The target is the DUF3805 domain-containing protein from Aquisphaera giovannonii.

Target sequence: MATLFGGTHWRVRLPAGWRGEHDDTCATVAADSGVGALQFSSARKEGRPVTDDDLRDFAAEHVEAGARLAEVSLGDFTGYHLHFGTEDASWRNWYLRRGSVALFVAYNCEPSQRGVEVREIRTILASLASDEPAA

Starting binder sequence: MSEIEEIVERIIRIIEEFIENGDPNSLKDVRELQRRIAELIAEFKGEVPREIFRRIVQRLKDKAGWDIFSFLLFMIFSRIRRRRR

This is the structural model for those sequences.
């Protein structure tokens, strides 16, 4: 049975062996096996919906550095996905929106392990839900 | 005064200026905020950027509008590798 975990504006279903924690800076989801970490941060904008232009701006640094931005829909959220590597980590980022809510998701792991949790992460993110009305 | 404390104070001043004078709906203003902060932390690695972010959160968590600024700051600081322990 999957466990619900989330923040103020979003939730996901975690498969067995995955746990979520909150700290002052973000929400973190990881498997007990300890391969990588999936991190979430959200904000609700006052006065207007979050737009695709907002999301592209958030991603701009990585796009200017050569990352390829792909459109994605994940549960109740829509937006963009990219991936990139650094010397010490493999990264995947999602820039998502639902109505006035922006949701940033980042996954990191050792470069040698970059494919190990991809299916589990996609399953978790496909379960994204929000009570925020659509824009 | 430590180097970390100095950087934290500079970032807080930048955020406070943006709260008073910037437009969070302006693409240009938001990107400039992110660029200025990223430049200040670019030389730090490992646990130092995370400690800087933690201190900023502690100083600003009760400020009006903090929700949107913590989101923007997290995207800047998200390059810090995290592992569940």
């Amino acid at each position: 049975m999957a466990t619900l975990f989330g923040g103020t504006h979003w939730r996901v279903r975690l498969p067995a062996g995955w746990r979520g924690e909150h700290d002052d800076t973000c929400a973190t989801v990881a498997a007990d096996s300890g391969v990588g970490a999936l991190q979430f941060s959200s904000a609700r904008k006052e006065g207007r919906p979050v737009t695709d232009d907002d999301l592209r701006d958030f991603a701009a640094e990585h796009v200017e550095a050569g990352a390829r931005l792909a459109e994605v829909s994940l549960g109740d959220f829509t937006g963009y996905h990219l991936h990139f590597g650094t010397e010490d980590a493999s990264w995947r980022n999602w820039y998502l929106r639902r109505g006035s809510v922006a949701l940033f998701v980042a996954y990191n792991c050792e470069p040698s392990q970059r494919g190990v949790e991809v299916r589990e992460i996609r399953t978790i993110l496909a379960s994204l839900a929000s009570d925020e009305p659509a824009a | 005064m430590s180097e970390i404390e100095e950087i934290v104070e500079r970032i807080i001043r930048i955020i406070e200026e943006f709260i008073e004078n910037g437009d969070p709906n302006s693409l240009k203003d938001v990107r400039e905020l992110q660029r200025r902060i990223a430049e200040l932390i670019a030389e730090f690695k490992g646990e130092v950027p995370r400690e800087i972010f933690r201190r900023i959160v502690q100083r600003l968590k009760d400020k009006a509008g903090w929700d949107i600024f913590s989101f923007l700051l997290f995207m800047i600081f998200s390059r810090i590798r995290r592992r569940r322990r």

All structures described here, and every gain, loss or tie, come from computation rather than measurement.

What does G65->Y do in a binder loop, where the glycine has no lasting contact with the target? The candidate ranks about level with the starting design, which remains the incumbent. The tyrosine finds no steady partner either, and the few contacts that shift elsewhere bring no net benefit.

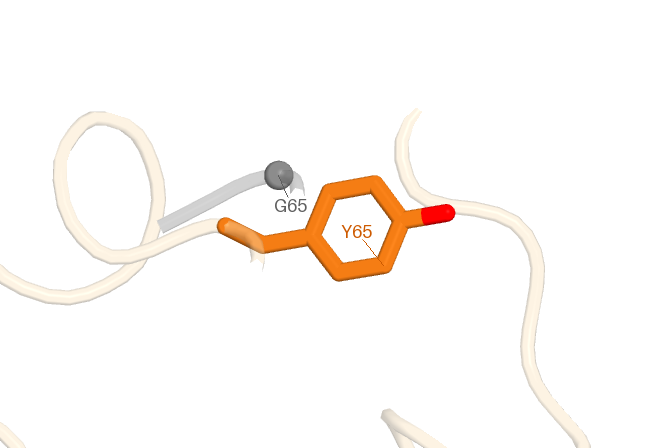
G65->Y, with no target residue near enough to draw; close-ups show the old side chain in gray, the new one in orange and target residues in blue. Here and below, any dashes link polar atoms that lie close in one sampled model; the discussion ignores those that don't recur across predictions.

How does the binder take V57->R, in its third helix, where valine rests against the target's D24 and T25? The candidate is far inferior by the score and is set aside. The model cannot place it reliably. Arginine might seem to suit a nearby aspartate, but the site may need a compact, nonpolar side chain.

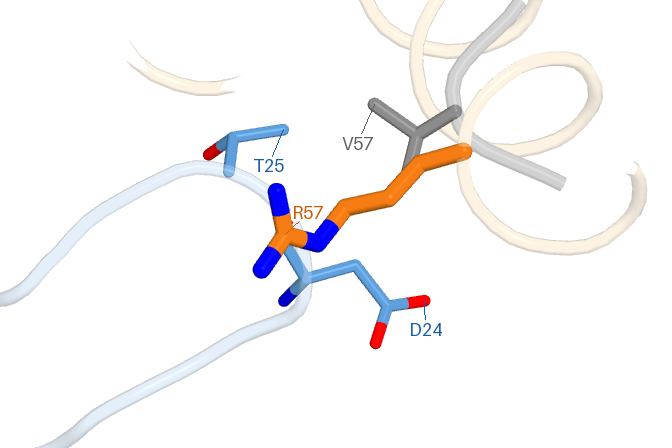
V57->R beside the target's D24 and T25.

Near the binder's tip, R84 touches the target's A30 and lies close to the like-charged R19, so what follows from R84->S? The swap is predicted to be harmless but no help, and is not kept. Serine hydrogen-bonds to the backbone of the target's G34 and touches G34 and G36, perhaps just trading one modest set of contacts for another.

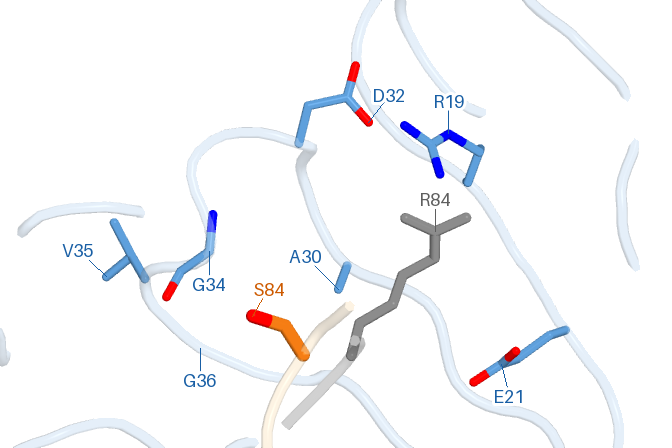
R84->S with target residues including R19, A30, G34 and G36.

What about S78->W, just past the binder's fourth helix, where serine lies against the target's F104? The candidate is much less likely to bind, by the model, and is dropped. No dependable complex emerges. Tryptophan's fused rings may be the wrong shape for the space available.

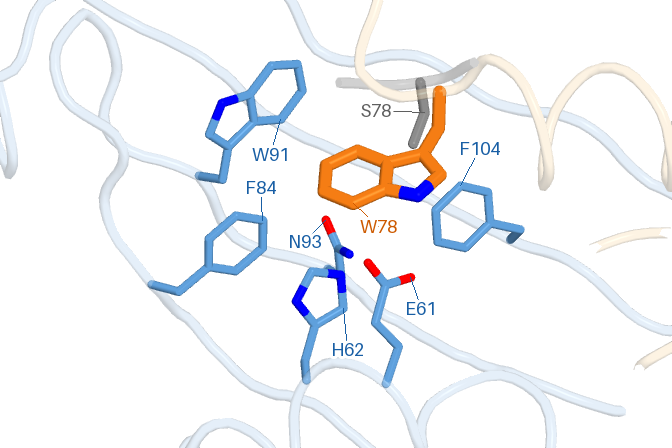
S78->W near the target's H62, W91, N93 and F104.

Does R83->K matter, given that this arginine in the binder's tail touches the target's E110 and forms a salt bridge with it? The ranking hardly moves, and the incumbent stays. Lysine pairs with the target's D23 instead, which suggests that the tail can use either acidic partner.

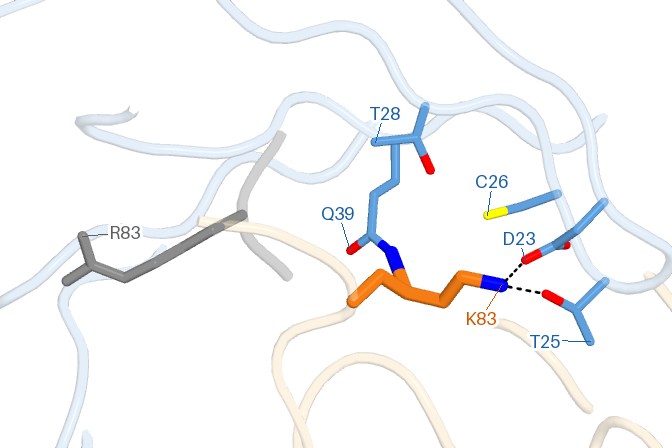
R83->K with the target's D23, T28 and Q39, the old binder overlaid on the new pose.

And R84->N, again replacing the arginine that sits on the target's A30 near R19? The modelled interaction is about as strong as before, so the swap is not adopted. Asparagine makes no persistent contact. With three different residues ranking alike, this position probably contributes little.

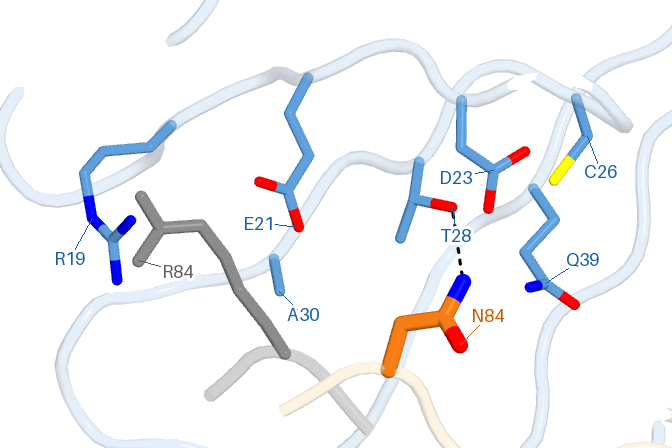
R84->N with target residues including R19, E21 and A30.

What comes of A38->R, in the binder's second helix, where alanine has no regular contact with the target? The candidate ranks higher and becomes the incumbent. Arginine lies against the target's E61 and forms a salt bridge, a plausible gain from a long, positive side chain facing an acidic helix. The binder's N25, L27 and R31 also pick up contacts with the target's E46 backbone, D54 and D57, respectively.

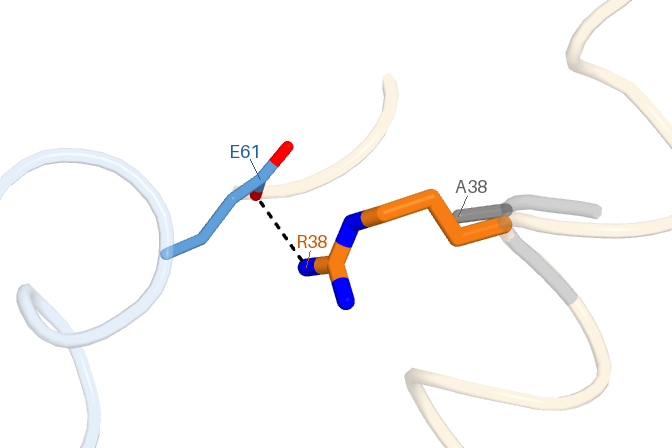
A38->R beside the target's E61.

How does S78->L fare in place of the serine that touches the target's F104? It is predicted to be very harmful and is discarded. The binder's placement becomes uncertain. Leucine is branched and its side chain cannot hydrogen-bond, so greasiness alone seems insufficient here.

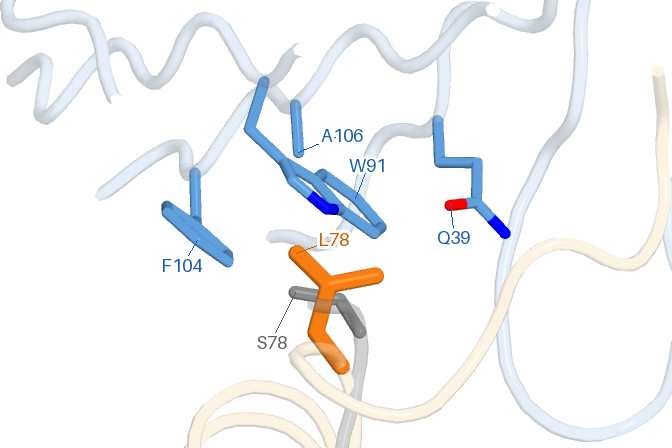
S78->L with the target's Q39, W91, F104 and A106.

What happens with L27->E, where the leucine of the binder's second helix leans on the target's D54 and D57? The modelled interaction gets much weaker, and leucine stays. There is no trustworthy structure to inspect, but a negative charge placed beside two aspartates would be expected to repel them.

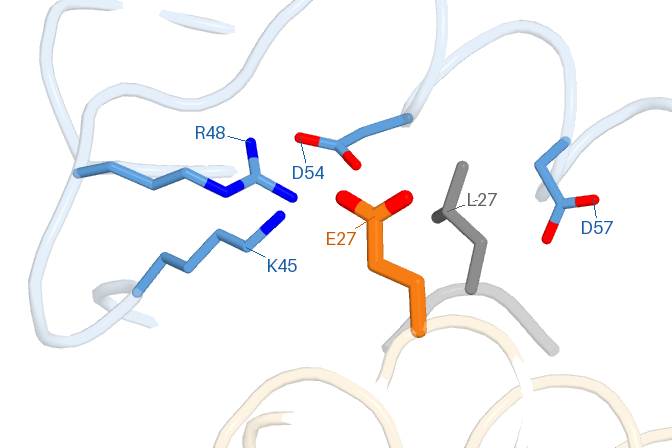
L27->E with the target's K45, R48, D54 and D57, the variant overlaid on the earlier pose.

What is the effect of V57->E on the binder's contact with the target's D24 and T25? This candidate ranks far lower and is rejected. Again the model finds no convincing arrangement. Both charges have now fared badly here, so the likelier lesson is a need for valine's small, nonpolar shape.

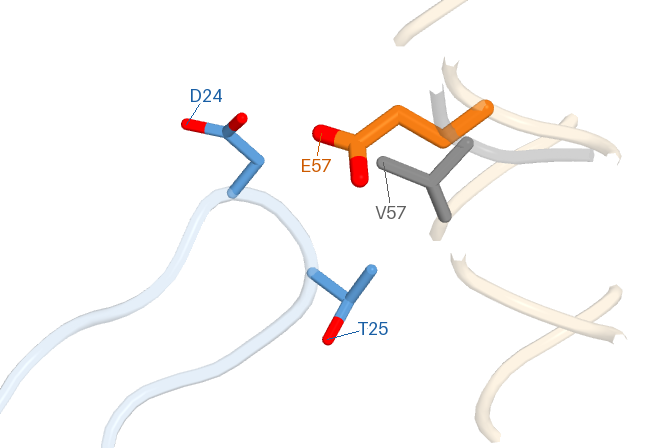
V57->E next to the target's D24 and T25.

The binder's R54, in the third helix, holds no steady contact with the target, so what does R54->V change? By the score, the candidate is greatly inferior, and it is not kept. Its docking is unreliable, and the contacts do not explain why. Valine's poor fit to helices or the lost positive charge could play a part.

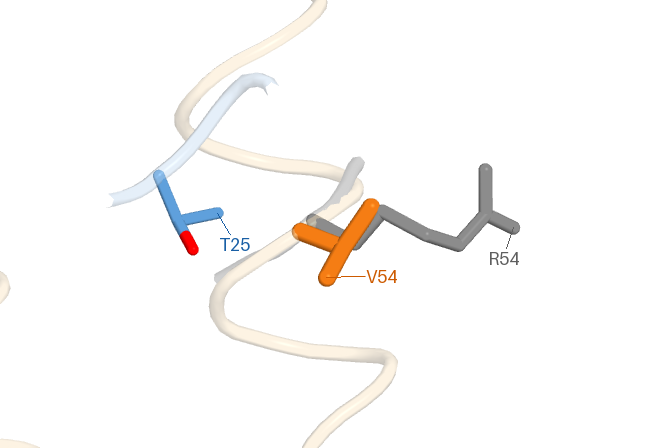
R54->V near the target's T25.

What of N25->G, in a binder loop where asparagine hydrogen-bonds to the backbone of the target's E46? The model makes this candidate less likely to bind, and the incumbent holds. Glycine only grazes the target's K45 and R48, while the binder's K61 gains a contact with the target's D24. This polar patch probably calls for a side chain that can engage it.

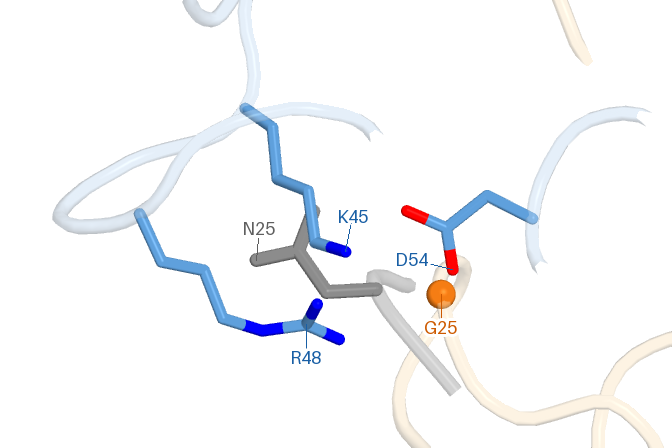
N25->G with the target's K45, R48 and D54, the old binder overlaid on the new pose.

How does M75->L play out in the binder's fourth helix, where methionine nestles against the target's F58, Y95 and F104? The predicted harm is large, so methionine is retained. The model settles on no credible binding position. Both residues are hydrophobic, but methionine's flexible, unbranched chain may fit among these rings where leucine's fork cannot.

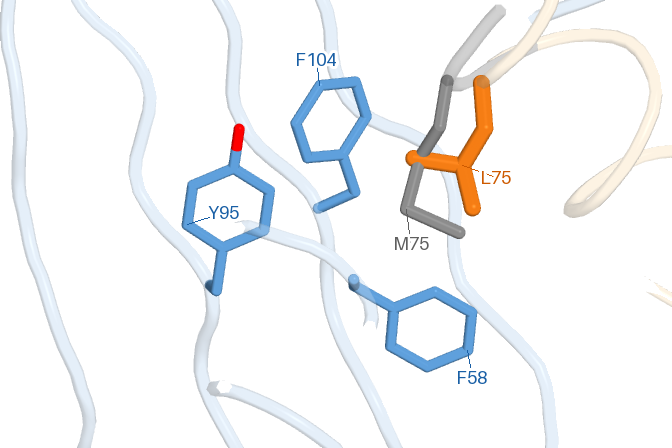
M75->L among the target's F58, Y95 and F104.

What does R38->N do to a binder position that touches the target's E61 and forms a salt bridge with it? The modelled interaction weakens, and arginine stays. Asparagine still hydrogen-bonds to E61, but the contacts that the binder's N25, L27 and R31 gained alongside the arginine disappear. Charge and reach both seem to count.

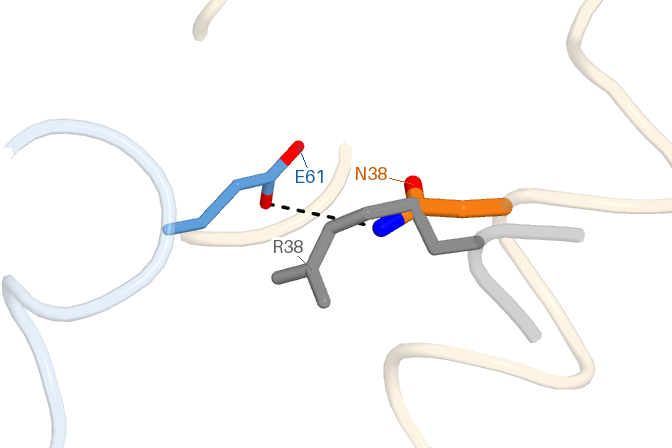
R38->N beside the target's E61.

Where does K61->G leave the binder, whose loop lysine forms a salt bridge with the target's D24? The candidate ranks below the incumbent and is passed over. Glycine has no stable contact, and a new hydrogen bond from the binder's D67 to the target's R44 backbone does not compensate. The lost charge pair or a floppier loop may be responsible.

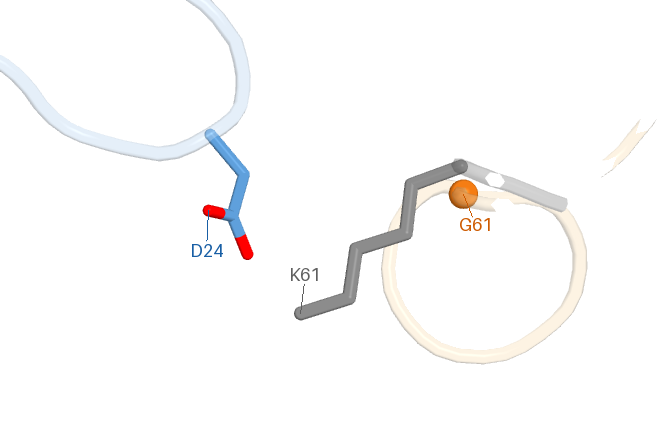
K61->G near the target's D24.

What results from S78->Y, at the binder serine that rests on the target's F104? The candidate is far superior by the score and takes over as the incumbent. Tyrosine presses against the target's W91, N93, F104 and A106 and hydrogen-bonds to H62 and N93. A single flat ring tipped with a hydroxyl appears to satisfy both the nonpolar and polar parts of this pocket, as tryptophan and leucine could not. The gain comes even though the binder's K61 loses its salt bridge to the target's D24.

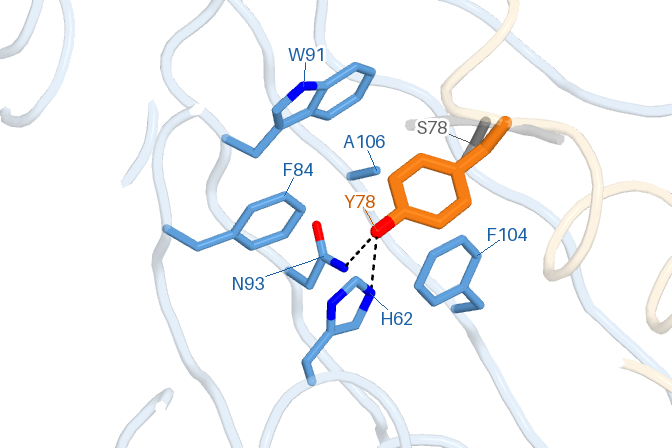
S78->Y with the target's H62, F84, W91, N93, F104 and A106.

Next door, the binder's R79 pairs with the target's E61 and lies on F84 and W91, so how does R79->G turn out? The modelled interaction gets far weaker, and the swap is abandoned. Glycine only brushes the target's H62 and F84. It gives up both the salt bridge and the aromatic contacts, and may also loosen the backbone beside the binder's Y78.

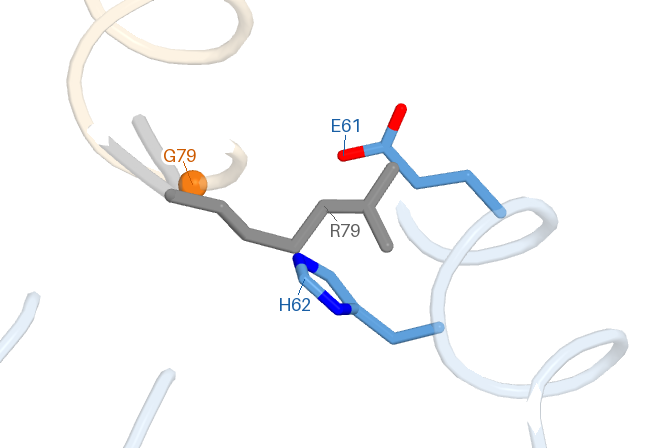
R79->G with the target's E61 and H62, the old binder overlaid on the new pose.

What does N25->D bring, where the binder's asparagine now touches the target's K45 and E46 and hydrogen-bonds to the E46 backbone? The swap is predicted to be helpful, and this candidate is the new incumbent. Aspartate forms salt bridges with the target's K45 and R48, so complementary charge is the likely reason. The binder also shifts position, bringing its L72 against the target's F58 and taking its W66 off the target's D24.

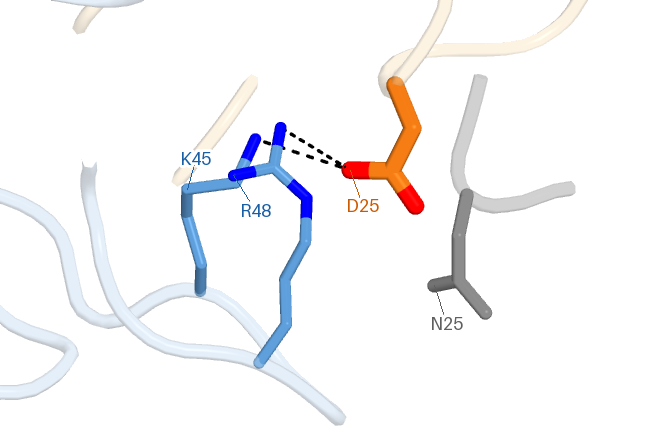
N25->D with the target's K45 and R48, the old binder overlaid on the new pose.

How does F71->M fare in the binder's fourth helix, where phenylalanine sits among the target's S41, S42, A43, F58, A102, L103 and F104? The candidate ranks much lower, and the incumbent is unchanged. Methionine reaches all of these except L103, while the binder's M75 loses touch with the target's Y95. A rigid aromatic ring probably fills this hollow better than a flexible chain.

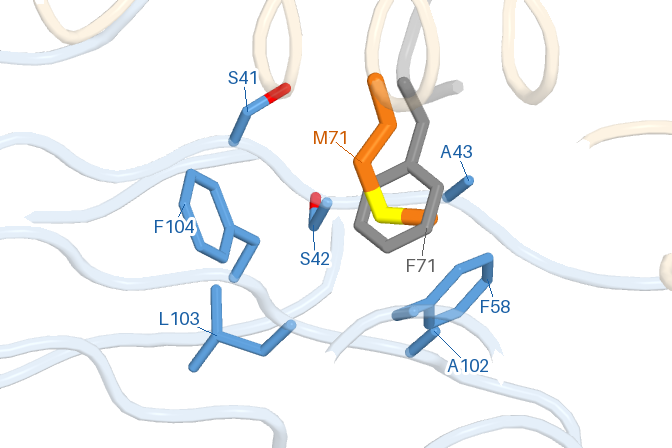
F71->M among the target's S41, S42, A43, F58, A102, L103 and F104.

The best design overall carries A38->R, S78->Y and N25->D. It ranks far above the starting binder, and its interface is predicted with confidence.

Final binder sequence: MSEIEEIVERIIRIIEEFIENGDPDSLKDVRELQRRIRELIAEFKGEVPREIFRRIVQRLKDKAGWDIFSFLLFMIFYRIRRRRR

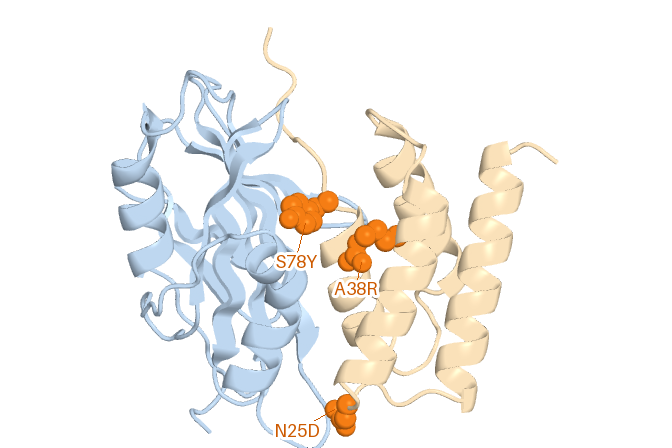
The whole final complex, with the target in pale blue, the binder in pale orange and the side chains that differ from the start as orange spheres.

The predictions favor a closely fitted hydrophobic center around the target's F58 and F104, with phenylalanine at binder position 71 and methionine at 75, flanked by the untested L72 and F74. Position 78 does best with tyrosine, whose ring meets the target's W91 and F104 and whose hydroxyl can reach H62 and N93. Around this center, the model prefers matched charges: aspartate at binder position 25 for the target's K45 and R48, and arginine at 38 for its E61. It also favors keeping the binder's L27 and V57 nonpolar, and retaining R54, K61 and R79, although the final contacts do not fully account for those three.

The swaps to avoid, by these predictions, are an acid at binder position 27, either charge at 57, glycine at 25, 61 or 79, and hydrophobic substitutes of a different shape at 71, 75 or 78. Binder positions 65, 83 and 84 tolerate the swaps tried but gain nothing from them.